Q: What is the target?

A: It is uL22, a protein of the large ribosomal subunit, from the Patescibacteria group. The site is a largely helical surface running from K18 to K43, with a neighbouring strand at V77. All structures and binding outcomes here are computed, not measured.

Q: The target sequence is: MSNGAKAILKNYRQSPRKVRLVADAIRGKSVSRAEILLTHMDKLAAKQVKKLLAAAVANAKQGGLEKENLLIKNIAVDKGFVFKKSMPRARGRATPIRKRTSHITLELRSSGSNNEVRSKK

The starting binder, an antibody Fv, is: VH: QVQLQQSGPEVVKPGASVKMSCKASGYTFTSYLMHWVRQKPGQGLDWIGYISPKDGTTDYDEKFKGKATLTSDTSTSTAYMELSSLRSEDTAVYYCAREEIREFQIIGFAYWGQGTLVTVSS VL: DIVMTQSPDSLAVSLGERVTMNCKSSQSLVSYYSKNNYLAWYQQKPGQSPKLLIYWASTRESGVPDRFSGSGSGTDFTLTISSVQAEDVAVYYCQQDLSDITFGGGTKLEIK

Backbone model:
Amino acid sequence: MSNGAKAILKNYRQSPRKVRLVADAIRGKSVSRAEILLTHMDKLAAKQVKKLLAAAVANAKQGGLEKENLLIKNIAVDKGFVFKKSMPRARGRATPIRKRTSHITLELRSSGSNNEVRSKK
Amino acid sequence: QVQLQQSGPEVVKPGASVKMSCKASGYTFTSYLMHWVRQKPGQGLDWIGYISPKDGTTDYDEKFKGKATLTSDTSTSTAYMELSSLRSEDTAVYYCAREEIREFQIIGFAYWGQGTLVTVSS
Amino acid sequence: DIVMTQSPDSLAVSLGERVTMNCKSSQSLVSYYSKNNYLAWYQQKPGQSPKLLIYWASTRESGVPDRFSGSGSGTDFTLTISSVQAEDVAVYYCQQDLSDITFGGGTKLEIK
Repeated sequence: MSNGAKAILKNYRQSPRKVRLVADAIRGKSVSRAEILLTHMDKLAAKQVKKLLAAAVANAKQGGLEKENLLIKNIAVDKGFVFKKSMPRARGRATPIRKRTSHITLELRSSGSNNEVRSKK
Repeated sequence: QVQLQQSGPEVVKPGASVKMSCKASGYTFTSYLMHWVRQKPGQGLDWIGYISPKDGTTDYDEKFKGKATLTSDTSTSTAYMELSSLRSEDTAVYYCAREEIREFQIIGFAYWGQGTLVTVSS
Repeated sequence: DIVMTQSPDSLAVSLGERVTMNCKSSQSLVSYYSKNNYLAWYQQKPGQSPKLLIYWASTRESGVPDRFSGSGSGTDFTLTISSVQAEDVAVYYCQQDLSDITFGGGTKLEIK
């Protein structure tokens, strides 16, 4: 089938800045290493990215790939929809606040299928 | 206090195998990757590979594939490295080191074992 | 693989001198969004295990004297010892973890 897999989450309710820290830490890493890294981050964004990674791994397994041979080819975090939300204040007034969302695209590849740039040792 | 206690020195003949240990204490063993690093006498540091104690998954630098085998035993919080078909050029100190993460990013290796000297003499 | 090249191979200096050593990577070590450099420095004294000194190019590890500082970005990095002490005799290694882990060849520091 393919030499990789993909998973996408749109309009996740966390700002792109918070999610991008998580994305930087795991980009280019093996799936197994990324799972350990995400477990240690103890952030809502890391838990959600871990779920997205699990979805991408499941997609790869349906394509005949093994988790042990998967690398994170890329993870991209784009601005999503912006929600307005009211924050209660004294005297019954509500103040609008903006809640930013993120689009997260996670791509996996097989380590055996994309090794053309590996050094000869 | 995080500690990595490695097994003692080994003297072996060419062609033999050796299995060394790295016993972890002071932290949750399954929560961190364990890496292994070689240092030949008078030379620099070579990354060998890692093991995830949580699921046994390993990855190796290309030049150690077929040479090194990483395993772990979660009941004893111990990581192992077996080196096979030893030759004189495999004489080195072998370190275990725990991968560190701070503020959601990788920082390197803050905790190292004391090293295991393997001497391959003909 | 990202190749890490350290220079010089060795240095001999007098106590109290300022020492600078360099580390160059074959690719930028800057992370995509946060712009952190995934570069660490280690000290290895004779007969000892490596000890983490600096991470993210310039952040000093706890317990490391402030005479040690790291600087640089992208592909060019520097470790500086502002006033060398006798206990600083060691080999210093840089290491990247943007992708696969690789170490530089080391810079040996000796006292004249």

How are residues named?

A: H: and L: mark the heavy and light chains, and unprefixed residues belong to the target. Numbering is sequential along each chain. Each mutant is made from, and compared with, the working design, meaning the best so far.

Q: Would adopting H:F104Q+H:Q105L, in CDR-H3, improve the starting design?

A: No, it is a predicted setback. H:F104 lies against M41 and K43. Glutamine keeps M41 and hydrogen-bonds to the D42 backbone but loses K43, while H:L105 settles against A25. These gains may not repay the loss of the ring, though the two effects cannot be separated.

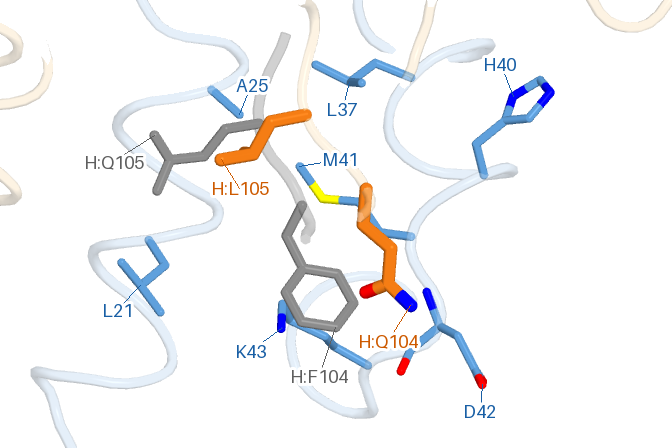
H:F104Q+H:Q105L near A25, M41, D42 and K43, with old side chains gray, new ones orange and target residues blue. Here and below, any dashes link polar atoms that lie close in one sampled model; the description keeps to bonds found in a majority of the models.

Q: Following L:S31K, in CDR-L1, how does binding compare?

A: It is predicted to be comparable, so the serine stays. Lysine still touches D24 but gives up serine's hydrogen bond and forms no salt bridge. Elsewhere, H:S31 loses its backbone bond to H40.

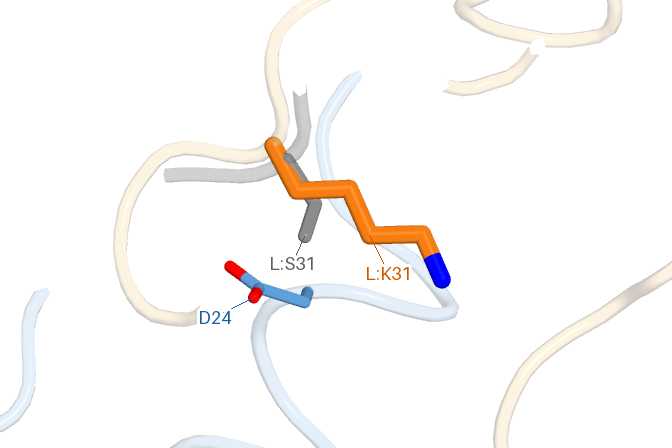
L:S31K beside D24.

Q: Does L:Y33D, in the same loop, bind more or less avidly?

A: Less avidly, by prediction. The tyrosine rests on R20, A23, D24, R27 and V77 and hydrogen-bonds to the V77 backbone. Aspartate retains only R20 and D24, and its neighbours lose contacts with D24. It is probably too short to fill the space.

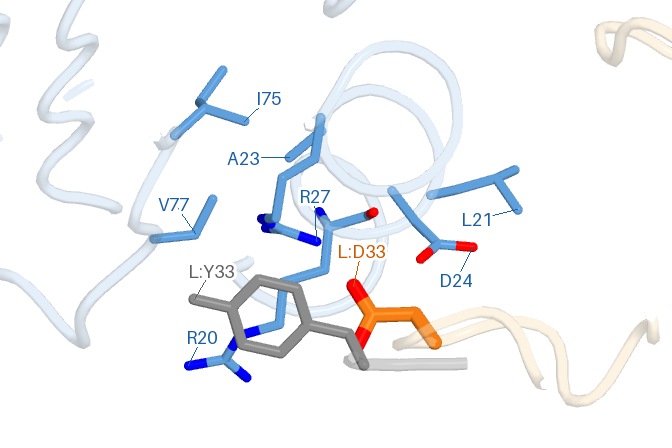
L:Y33D among R20, A23, D24, R27 and V77.

Q: Should H:E103G+L:S34T bind worse than the working design?

A: No, it should bind better, and it becomes the working design. In CDR-L1, threonine preserves serine's hydrogen bonds to D24 and adds contact with L21, plausibly through its extra methyl group. In CDR-H3, a glutamate with no lasting contact becomes a glycine that grazes H40 and M41. Either replacement could be responsible.

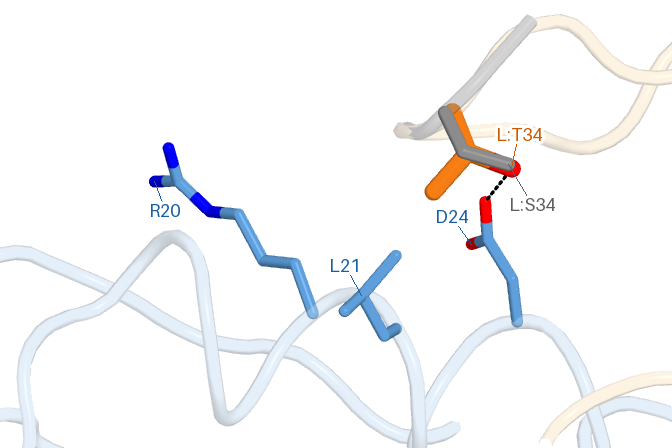
L:S34T near R20, L21 and D24.

Q: Does H:Y50M, in CDR-H2, strengthen or weaken the complex?

A: It strengthens the modelled complex and is carried forward. Tyrosine's hydrogen bond to S30 gives way to methionine packing against R33 and I36. The binder shifts, bringing H:L33, H:S52 and H:K54 onto H40, while H:Y32 eases away from it and H:K54 leaves the like-charged K50. The flexible, nonpolar side chain may allow a better overall fit.

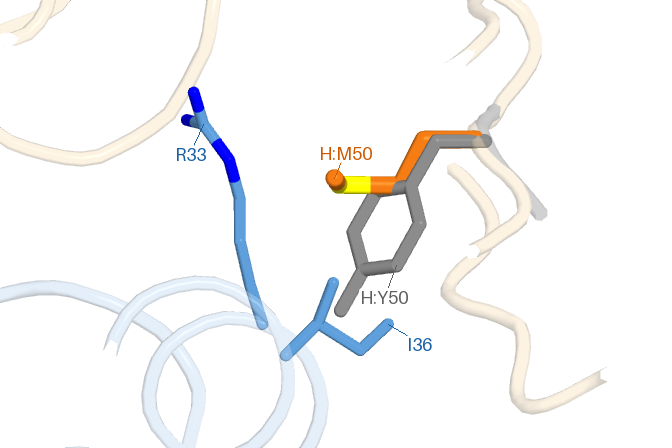
H:Y50M beside R33 and I36, with the old binder laid onto the new pose.

Q: Would switching to H:K54W, also in CDR-H2, be an improvement?

A: No, the prediction is a lateral change, and the lysine stays. It lies against H40, whereas tryptophan only brushes T39 and H40, so the added bulk finds little to cover.

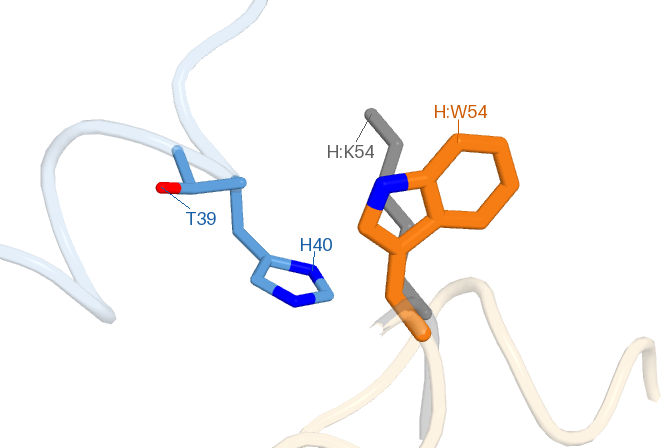
H:K54W near T39 and H40.

Q: How does the binder compare after H:I106W+L:Y33F?

A: Its predicted binding is far worse. H:I106, in CDR-H3, sits against A25 and L37, but tryptophan holds no stable contact, perhaps because it is too large. L:F33 keeps tyrosine's packing but lacks the hydroxyl to bond with the V77 backbone. Either loss, or both, may matter.

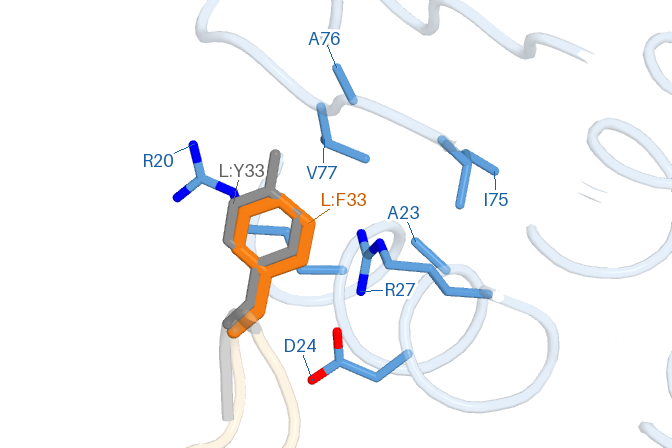
L:Y33F among R20, A23, D24, R27 and V77.

Q: Is H:T57K+L:Y33D a more or less avid binder?

A: About equally avid in the model, and it is not kept. In CDR-H2, lysine retains threonine's contact with I36 and adds a salt bridge to E35, though it approaches K67. L:D33 again sheds most of the ring's packing and sits near the acidic D24, but now forms salt bridges with R20 and R27. These may offset the loss, although the working design has also changed since L:Y33D appeared alone.

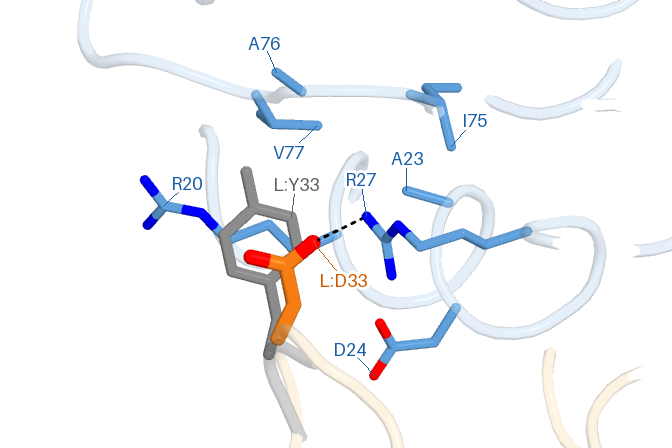
L:Y33D near R20, D24, R27 and V77.

Q: Should we expect weaker binding from H:M50D+L:D97E?

A: Yes, it is expected to be worse. H:D50 loses methionine's packing and merely grazes R33. In CDR-L3, L:D97 has a backbone hydrogen bond to K29 and a salt bridge to R33, and glutamate keeps neither despite its matching charge. The binder also shifts, pulling H:L33, H:S52 and H:K54 off H40, so the cause is hard to assign.

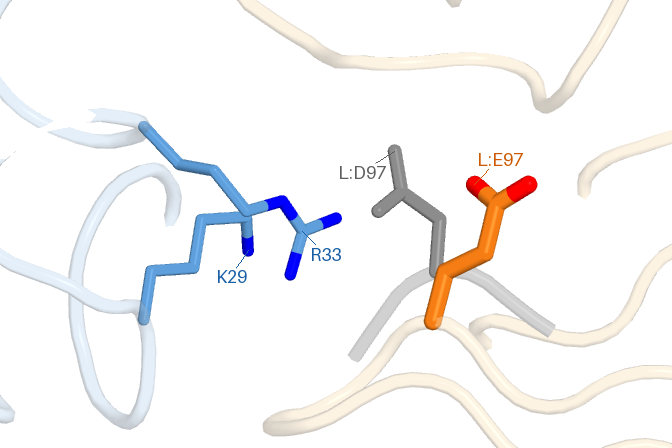
L:D97E near K29 and R33.

Q: Does H:L33V+H:T57W strengthen or weaken the complex?

A: Neither, by prediction, so the working design stands. In CDR-H1, valine touches I36 and H40 as leucine does, and H:W57 meets I36 as threonine does. H:K54 slips off H40, and the larger ring gains no new partner.

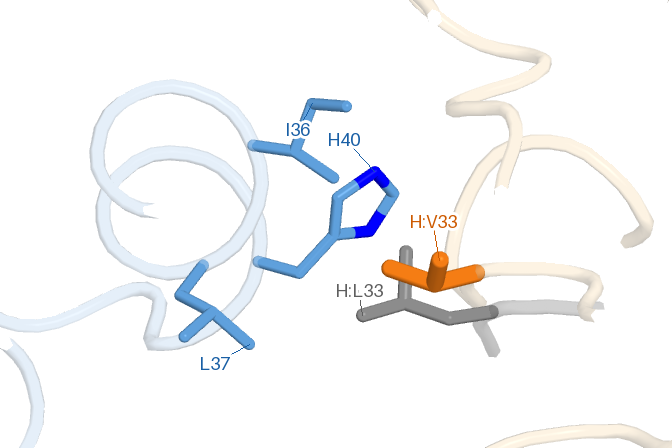
H:L33V near I36, L37 and H40.

Q: Would taking H:H35Q+L:D97R improve the binder?

A: No, it is a large predicted setback. H:H35, in CDR-H1, has only a faint contact with R33 to lose. L:R97 forfeits aspartate's bonds to K29 and R33, while H:E99 loses its R33 salt bridge and H:D59 its hydrogen bond to S30. Placing a positive charge by two basic residues is a likely cause, though it is not tested alone.

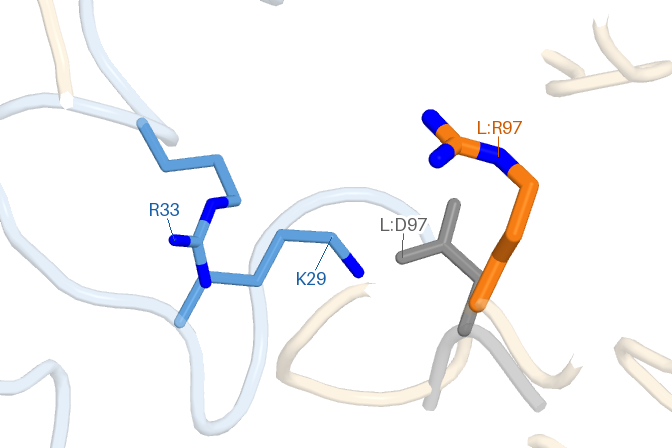
L:D97R near K29 and R33.

Q: After H:Y32T, in CDR-H1, how does binding compare?

A: Computed binding is much the same, and the tyrosine stays. Both side chains only skim H40, suggesting that the ring contributes little in this pose.

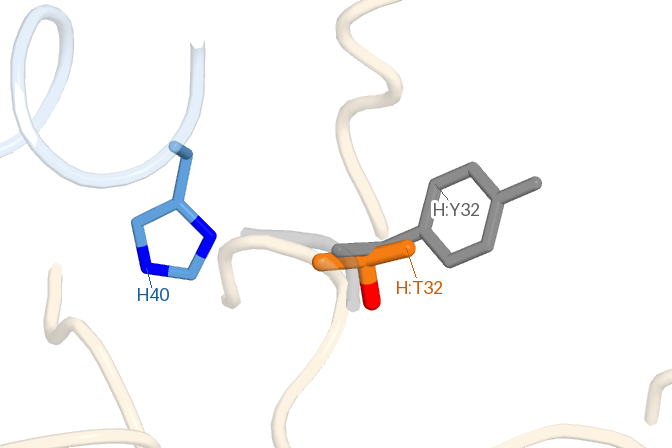
H:Y32T beside H40.

Q: Does H:L33E+L:I101V bind more or less avidly?

A: Far less avidly, by prediction, and the model cannot place the binder reliably. In the working design, H:L33 touches I36 and H40, and L:I101, in CDR-L3, rests on R33. A charge against I36 could be costly, as could shortening the isoleucine, but no dependable contacts are available to tell.

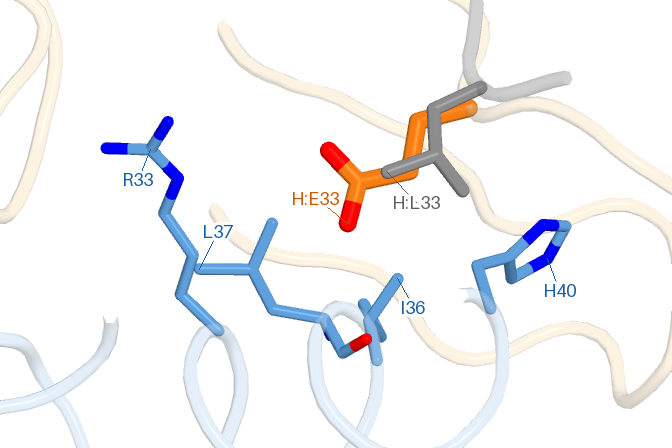
H:L33E near I36, L37 and H40, with the mutant laid onto the earlier design's pose.

Q: Should H:L33F+H:S52T bind worse than the working design?

A: Yes, it should bind far worse. Phenylalanine keeps I36 but loses H40. In CDR-H2, threonine loses both serine's contact with I36 and its hydrogen bond to H40, and H:K54 leaves H40 too. Enlarging both residues may overcrowd this spot.

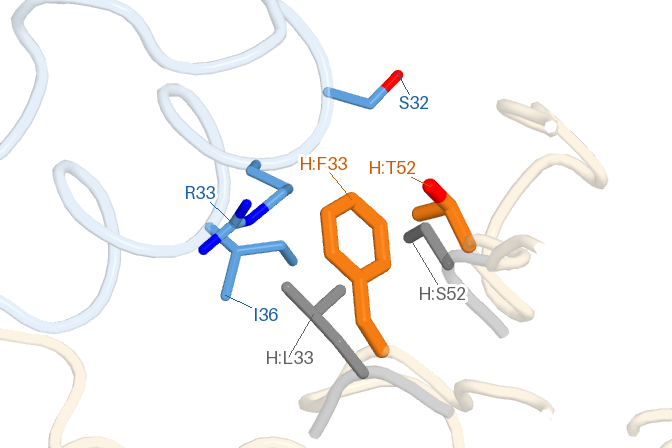
H:L33F+H:S52T near S32, R33 and I36, with the old binder laid onto the new pose.

Q: Does H:L33I+H:F104Y strengthen or weaken the complex?

A: It strengthens it in the model, and both replacements are kept. Isoleucine adds L37 to leucine's contacts with I36 and H40. Tyrosine keeps the ring against L21, V22 and K43 and reaches K18 as well. L:S99 gains a backbone hydrogen bond to R33, while H:E99 loses its salt bridge there and H:K54 leaves H40. Broader packing may explain the gain, but neither replacement can take sole credit.

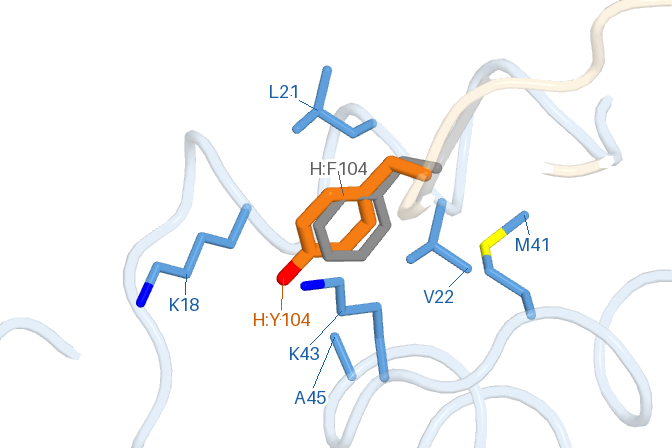
H:F104Y among K18, L21, V22 and K43.

Q: Which design is best overall?

A: That one, carrying H:L33I+H:Y50M+H:E103G+H:F104Y+L:S34T. It is predicted to bind far better than the start, with a confidently modelled interface.

Its sequence is: VH: QVQLQQSGPEVVKPGASVKMSCKASGYTFTSYIMHWVRQKPGQGLDWIGMISPKDGTTDYDEKFKGKATLTSDTSTSTAYMELSSLRSEDTAVYYCAREEIRGYQIIGFAYWGQGTLVTVSS VL: DIVMTQSPDSLAVSLGERVTMNCKSSQSLVSYYTKNNYLAWYQQKPGQSPKLLIYWASTRESGVPDRFSGSGSGTDFTLTISSVQAEDVAVYYCQQDLSDITFGGGTKLEIK

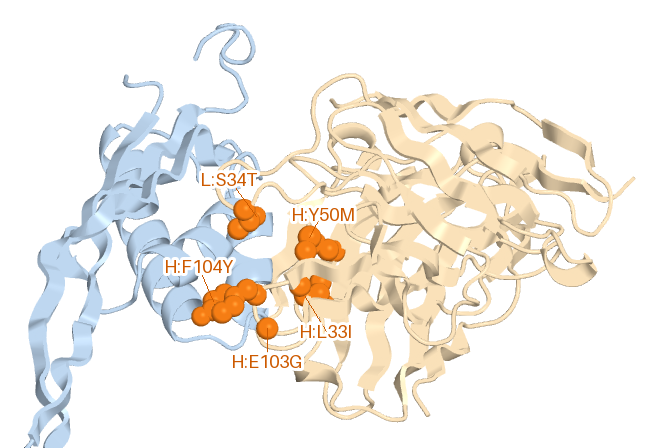
The final complex, with the target pale blue, the binder pale orange and side chains that differ from the start as orange spheres.

Q: What does this target want from a binder?

A: The predictions favor moderately sized nonpolar side chains over A25, I36 and L37, supplied by H:I33, H:M50 and H:I106, with a small H:S52 bonding to H40. They favor tyrosine at H:104, over L21 and V22, and at L:33, between R20, R27 and V77. D24 takes hydrogen bonds from L:S31 and L:T34, while K29 and R33 suit the short acidic L:D97 and backbone bonds from CDR-L3.

Although the evidence comes from paired replacements, the predictions argue against bulky rings at H:33 or H:106, acids at H:33 or H:50, a longer or positive side chain at L:97, and losing the ring at H:104. Removing the L:33 ring without compensation is also unfavorable, and extra bulk at H:54 or H:57 brings no predicted benefit.